Target, a molybdopterin converting factor from an unclassified Flavihumibacter: MNSEINIMVFGQLAELTGSTSVRVNLPEDTESLKKLLLQQFPVLVNYNFIIAVDKRTITENSNLYEGATIAILPPFSGG

Starting design, a 78-residue minibinder: PSPFEGRPLTEGDVDALTYMSLVMFNDLVDKEGVSPDEARRIVMRKLERHVRRVPITPRLKRRLLREAGRVIEEAKRQ

Predicted structure:
Amino acid sequence: MNSEINIMVFGQLAELTGSTSVRVNLPEDTESLKKLLLQQFPVLVNYNFIIAVDKRTITENSNLYEGATIAILPPFSGG
Amino acid sequence: PSPFEGRPLTEGDVDALTYMSLVMFNDLVDKEGVSPDEARRIVMRKLERHVRRVPITPRLKRRLLREAGRVIEEAKRQ
């Protein structure tokens, strides 16, 4: 069974991906998600971005599941 | 560094900051055990400091502060 997830893309990251929304097959975990995003949008390798799952930042590799809310965001600058 | 440093913030940037404000609020409450009222104050103060340092129209600044406040208040009730 192939599950897809939607990734919300914010700020200037949306300009790089061409969309505020990206769909990918559900990866096992957030490290796999990073790899998929970099494969699909190689330009992202040049940018730091934050991954949020269920409206919380991740601090380490985290398992993903069907129905998770996923966003990528530019870093909050200005401290 | 952003290639957009120095340009006024756009509507998309406001959406990004609004969502990040909610994420920071949730992190403070859920991960650090900060009370919802204190978490709101911390996030809103940080957001206010940020908008003082970047070019933003008064209209977009008001929208950002209103929307961030709204989503945080909704999150507090849950």
């Amino acid at each position: 069974m192939n599950s897809e997830i939607n990734i919300m893309v914010f700020g200037q990251l949306a300009e790089l991906t061409g969309s505020t929304s990206v769909r990918v097959n559900l990866p096992e975990d957030t490290e796999s998600l990073k790899k998929l995003l970099l494969q699909q949008f190689p330009v992202l390798v040049n940018y730091n971005f934050i991954i949020a799952v269920d409206k919380r930042t991740i601090t380490e590799n985290s398992n993903l599941y069907e129905g998770a809310t996923i966003a990528i965001l530019p870093p909050f600058s200005g401290g | 560094p952003s290639p957009f440093e120095g340009r006024p913030l756009t509507e998309g940037d406001v959406d990004a900051l609004t969502y990040m404000s909610l994420v920071m609020f949730n992190d403070l409450v859920d991960k650090e055990g900060v009370s919802p009222d204190e978490a709101r104050r911390i996030v809103m103060r940080k957001l206010e400091r940020h908008v003082r340092r970047v070019p933003i129209t008064p209209r977009l600044k008001r929208r950002l502060l209103r929307e961030a406040g709204r989503v945080i208040e909704e999150a507090k009730r849950q």

The binder's first helix lies across a hydrophobic patch on the target, including Met8, Phe10, Ala71, Leu73 and Phe76, and reaches a polar loop formed by Lys55, Arg56 and Thr57. All structures and binding outcomes here are computed predictions, not laboratory measurements. Each trial is compared with the incumbent, the best design so far.

## Trial 1: D30F

Q: Asp30, in the binder's first helix, forms a salt bridge with target Arg56. Would D30F help or hurt the interaction?

A: Hurt, the prediction says. Phe30 rests against Arg56 but cannot pair with its charge, which probably explains the decline. Binder Asn26 also loses touch with that arginine.

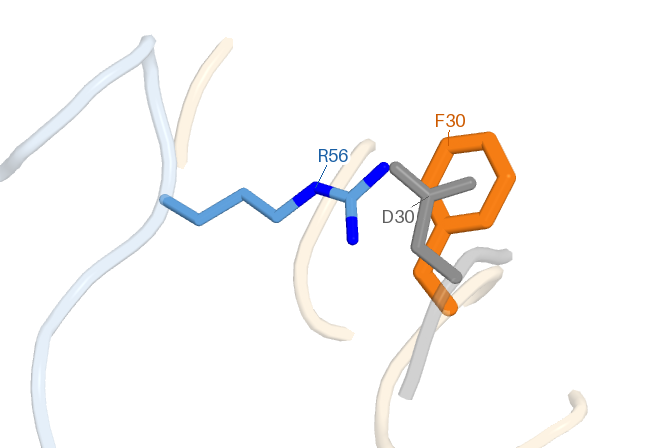
D30F beside target Arg56, with the old side chain gray, the new one orange and the target's residues blue. These views use one predicted model apiece and draw its polar contacts as dashes; a bond that most other predictions lack is treated as absent in the text.

## Trial 2: N26L and E32R

Q: In the first helix, Asn26 hydrogen-bonds to the backbone of target Lys55 and touches Arg56, while binder Glu32 has no lasting contact. Does the N26L, E32R variant bind more tightly or more loosely?

A: Far more loosely, as modelled. The binder no longer settles into a reliable position. Leucine's side chain cannot make the hydrogen bond, a plausible cause, but neither swap is tested alone.

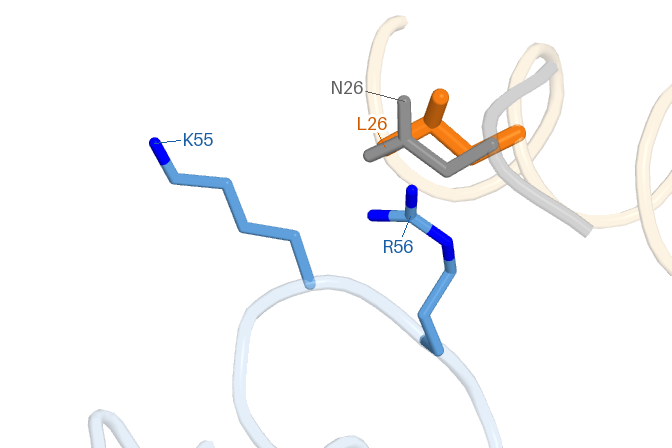
N26L with target Lys55 and Arg56.

## Trial 3: H50G

Q: His50, in the second helix, leans on target Phe76. Will H50G let the binder engage more strongly?

A: No, predicted binding is about as strong, and the incumbent stays. Glycine gives up the contact, while binder Met20 gains one with target Leu73. The histidine seems to contribute little.

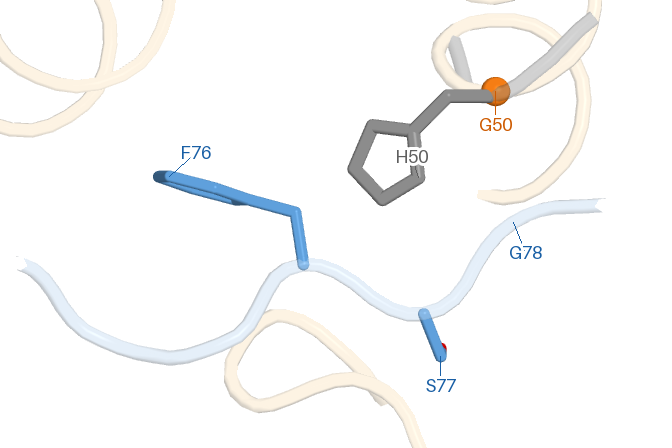
H50G with target Phe76, Ser77 and Gly78.

## Trial 4: D30M

Q: D30M replaces the binder's salt-bridge partner for target Arg56 with flexible methionine. Gain, loss, or wash?

A: A predicted loss. Met30 touches Arg56, and a new salt bridge from binder Arg7 to target Glu15 does not compensate. Two differently shaped neutral residues now fall short, suggesting that charge matters here.

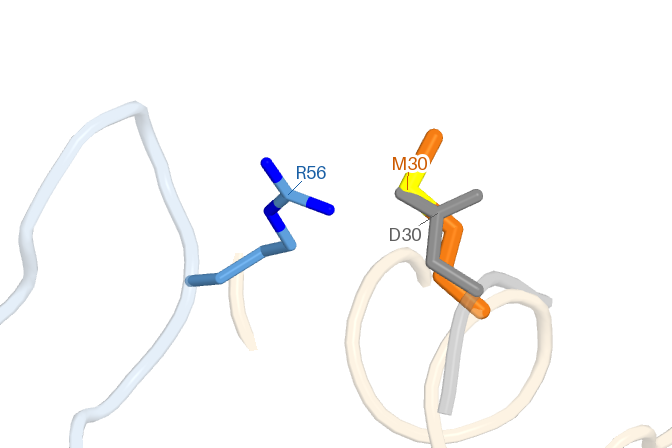
D30M beside target Arg56.

## Trial 5: F4Y

Q: Phe4, in the binder's opening loop, rests on target Gln12. If we introduce F4Y, should we expect improvement?

A: Yes, improvement is expected, and F4Y is kept. Tyr4 lies against target Pro74 instead, and binder Met20 picks up target Leu73. Aromatic rings often stack well on proline, which may favor this arrangement.

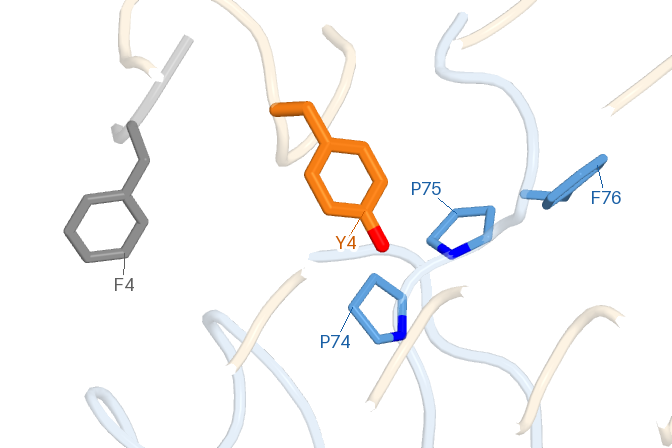
F4Y near target Pro74, Pro75 and Phe76, with the old binder laid onto the new pose.

## Trial 6: P8E and M20H

Q: Binder loop residue Pro8 has no regular target partner, while Met20, in the first helix, touches target Ile50, Leu73 and Phe76. Would P8E with M20H help or hurt?

A: Help, by the prediction, and both swaps join the incumbent. His20 contacts target Leu73, Pro75 and Phe76 and hydrogen-bonds to the backbone of Pro74. Binder Glu8 stays free, and binder Arg7 meets target Gln12. A ring that both packs and satisfies a backbone group could explain the gain, though the two swaps' effects cannot be separated.

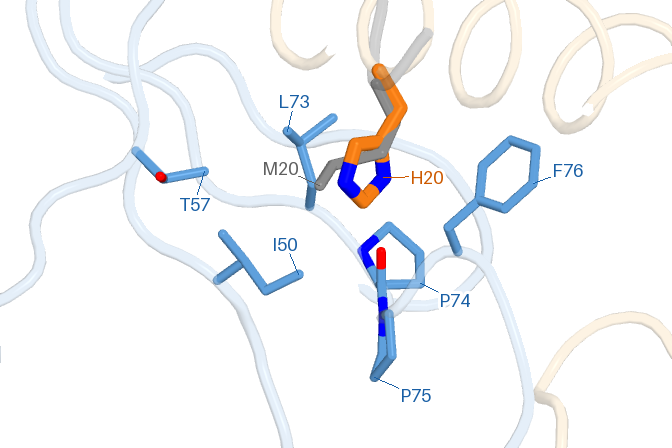
M20H among target Ile50, Thr57, Leu73, Pro74, Pro75 and Phe76.

## Trial 7: L17F

Q: Leu17, in the first helix, sits against target Phe76. Does the L17F variant bind more tightly or more loosely than the incumbent?

A: Much more loosely, in the prediction. Phe17 still meets Phe76, but binder Pro3 and Arg7 lose target Pro75 and Gln12, respectively. The larger ring may crowd the site and displace the opening loop.

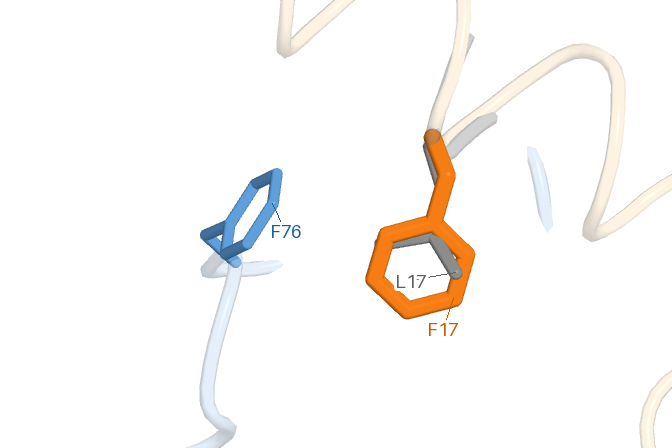
L17F beside target Phe76.

## Trial 8: P55I

Q: Binder Pro55 lies in a loop with no persistent target contact. Will P55I let the binder engage more strongly?

A: Yes, more strongly as computed, and the swap is carried forward. Ile55 makes no lasting contact either, so the interface does not explain the gain.

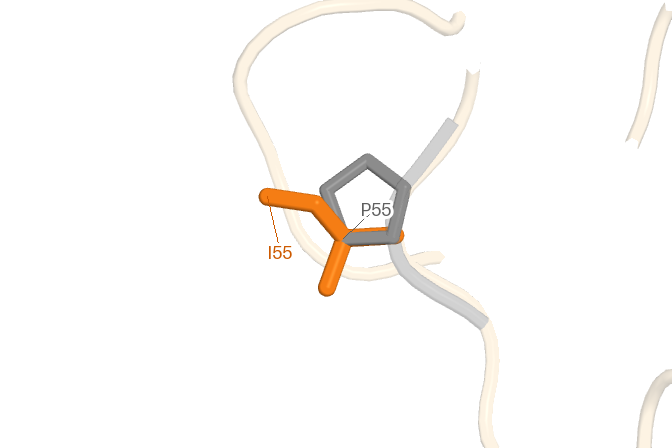
P55I, with no target residue near enough to draw.

## Trial 9: D30E

Q: D30E lengthens the binder's acidic side chain that pairs with target Arg56. Gain, loss, or wash?

A: A predicted wash, so Asp30 stays. Glu30 keeps the salt bridge. Binder Asn26 loses its Arg56 contact, just as with D30F and D30M, so missing charge is the likelier reason for those declines.

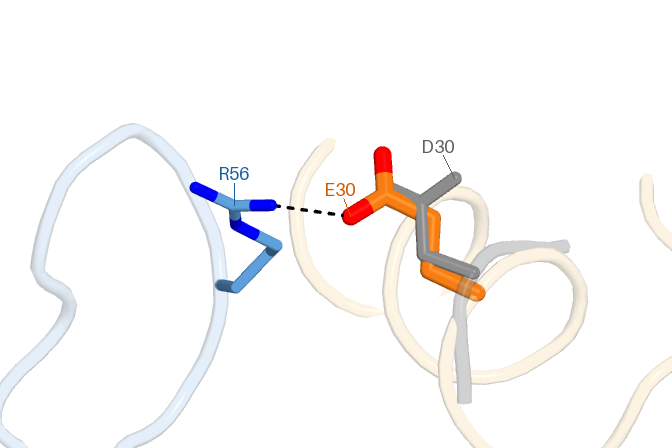
D30E beside target Arg56.

## Trial 10: D27E

Q: Asp27, in the first helix, nestles against target Thr57 and hydrogen-bonds to its backbone and side chain. Should we expect D27E to improve the binder?

A: No, expect a steep decline. Glu27 keeps the bonds but loses the packing. Binder Lys31 loses its bond to the threonine's side chain, and binder Val23 and Tyr4 leave target Ala52 and Pro74, respectively. The extra carbon probably nudges the helix out of place.

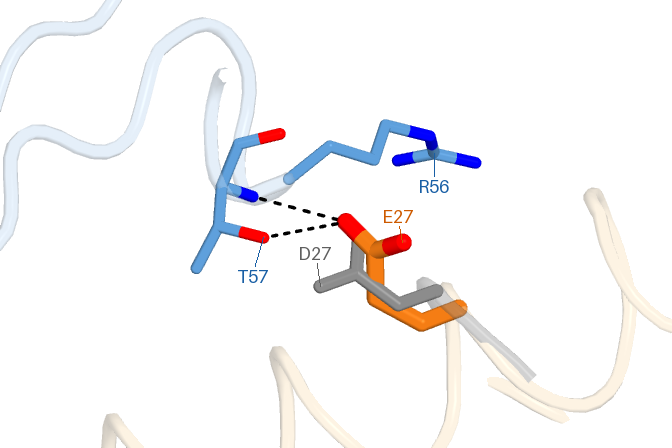
D27E with target Arg56 and Thr57.

## Trial 11: R7L and Y19F

Q: Arg7, in the opening loop, touches target Gln12, and Tyr19, in the first helix, covers target Met8, Phe10, Ala71 and Leu73. Would R7L with Y19F help or hurt?

A: Hurt badly, as modelled. Phe19 retains those partners and adds target Lys55, but Leu7 disengages, and binder Pro3 and Tyr4 both lose target Pro74. A loosened opening loop may be responsible, and either swap could contribute.

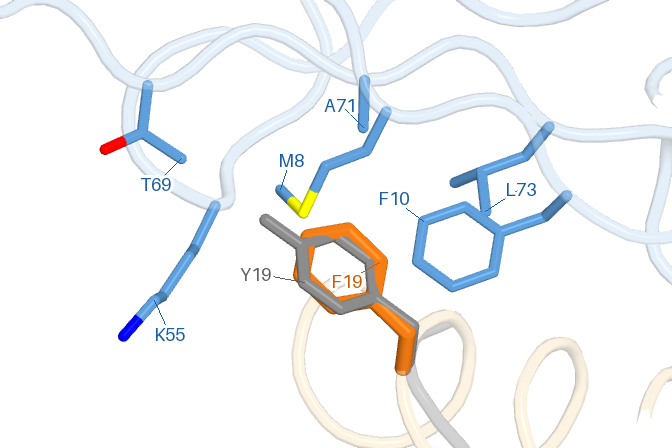
Y19F among target Met8, Phe10, Lys55, Thr69, Ala71 and Leu73.

## Trial 12: Y4R and K31M

Q: Binder Tyr4 now touches target Pro74 and Phe76, while Lys31, in the first helix, hydrogen-bonds to target Thr57. Is binding tighter or looser with Y4R and K31M?

A: Looser, by the prediction. Arg4 finds no stable partner, and neighboring Ser2 and Pro3 lose their contacts. Met31 trades the hydrogen bonds for contact with target Thr59. Either disruption could account for the decline.

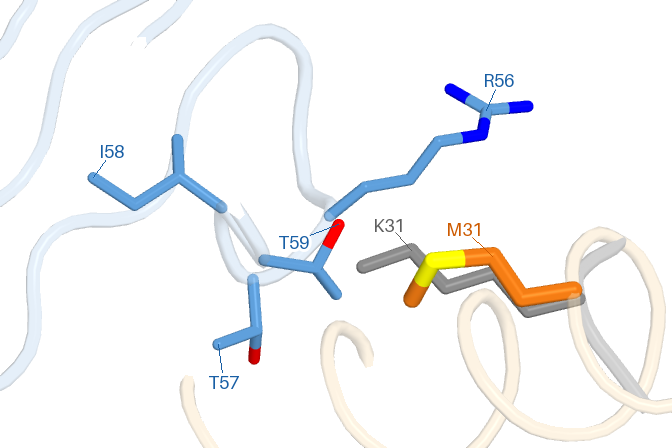
K31M with target Arg56, Thr57, Ile58 and Thr59.

## Trial 13: D15I and A16I

Q: Asp15 and Ala16, in the first helix, both touch target Phe10. Will D15I with A16I strengthen engagement?

A: No, predicted binding is far weaker, and no trustworthy arrangement emerges. Two branched side chains may be too bulky beside Phe10 or may strain the helix, but their separate effects are unknown.

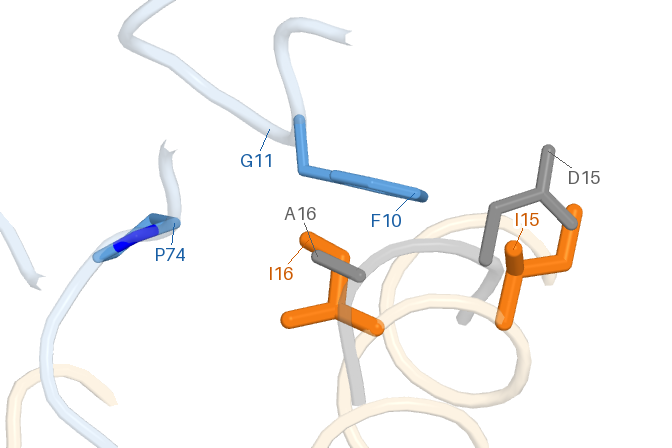
A16I and D15I with target Phe10, Gly11 and Pro74.

## Trial 14: L22D

Q: Leu22, in the first helix, lies along target Lys55. Is L22D a gain, a loss, or a wash?

A: A wash, as computed, so Leu22 remains. Asp22 keeps the contact and adds a salt bridge to Lys55. The cost of stripping water from the charges, or aspartate's poorer fit in helices, may cancel the benefit.

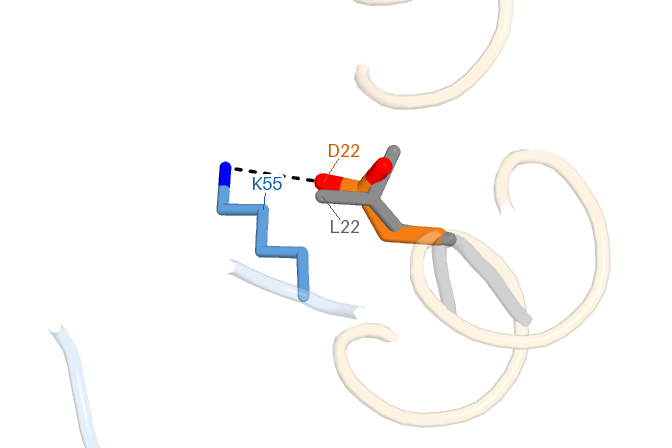
L22D beside target Lys55.

## Trial 15: P3I

Q: Pro3, in the opening loop, rests on target Pro74 and Pro75. If we introduce P3I, should the binder improve?

A: No, expect a decline. Ile3 holds only Pro74, while binder Tyr4 loses target Phe76 and binder Asp15 loses target Phe10. Proline's rigidity may help position the loop.

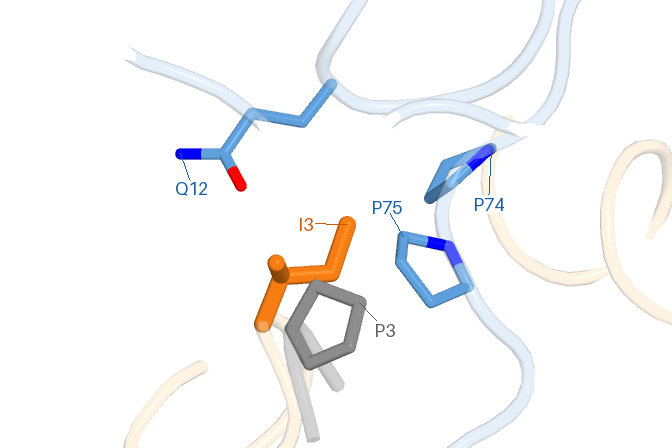
P3I with target Gln12, Pro74 and Pro75.

## Trial 16: Y4F

Q: Y4F removes the hydroxyl from the binder ring that touches target Pro74 and Phe76. Would it help or hurt?

A: Hurt, the prediction says. Phe4 keeps Pro74 but loses Phe76. As in trial 5, tyrosine beats phenylalanine. No hydrogen bond from its hydroxyl to the target appears, so the advantage may lie in how the ring sits.

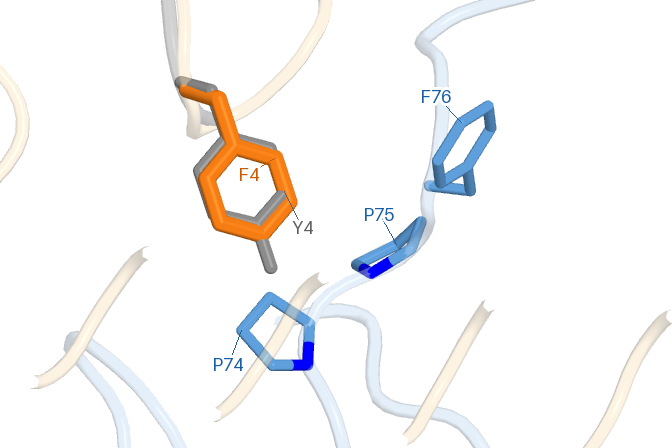
Y4F with target Pro74, Pro75 and Phe76.

## Trial 17: D27R

Q: D27R puts a long, positive side chain where binder Asp27 hydrogen-bonds to target Thr57. Does this variant bind more tightly or more loosely?

A: Far more loosely, as modelled. Arg27 only grazes Thr57, and binder Lys31 loses its bonds there too. Together with D27E, this suggests that the spot needs a short hydrogen-bond acceptor.

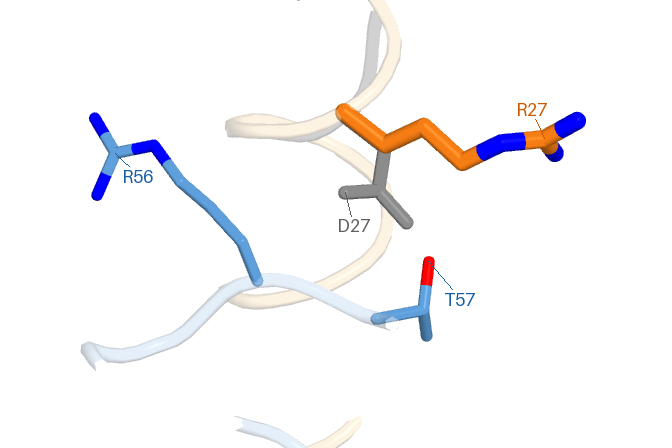
D27R with target Arg56 and Thr57.

## What this target wants

The best design carries F4Y, P8E, M20H and P55I, and is predicted to bind far better than the start: PSPYEGRELTEGDVDALTYHSLVMFNDLVDKEGVSPDEARRIVMRKLERHVRRVIITPRLKRRLLREAGRVIEEAKRQ

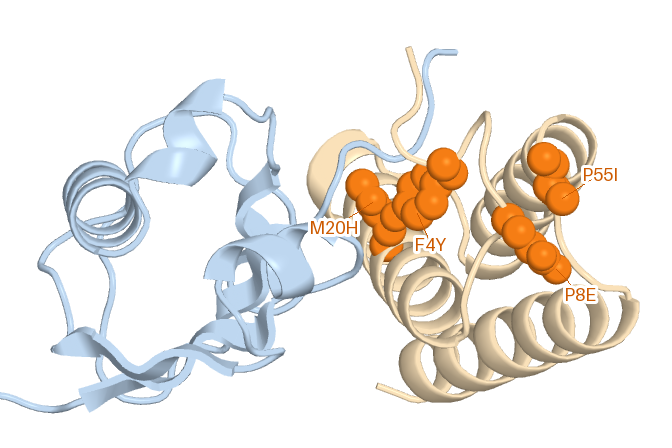
The final complex, with the target pale blue, the binder pale orange and side chains that differ from the start as orange spheres.

Along the target's polar loop, the predictions favor binder Asp27 facing Thr57 and an acid of either length at position 30 facing Arg56. Binder Asn26 and Lys31 add hydrogen bonds and look worth keeping, though each is changed only in a paired swap.

Around target Pro74 to Phe76, they favor the binder's rigid Pro3, aromatic Tyr4 and aliphatic Leu17, plus His20, whose gain comes together with Glu8. On the patch around target Phe10, paired swaps tentatively support keeping the binder's small Ala16 and aromatic Tyr19. Away from the interface, binder Ile55 is favored for reasons unknown.

The predictions disfavor longer side chains at binder position 27, hydrophobic ones at 30, phenylalanine at 17 and paired isoleucines at 15 and 16. They also caution against loosening the opening loop, or assuming that an added salt bridge must help.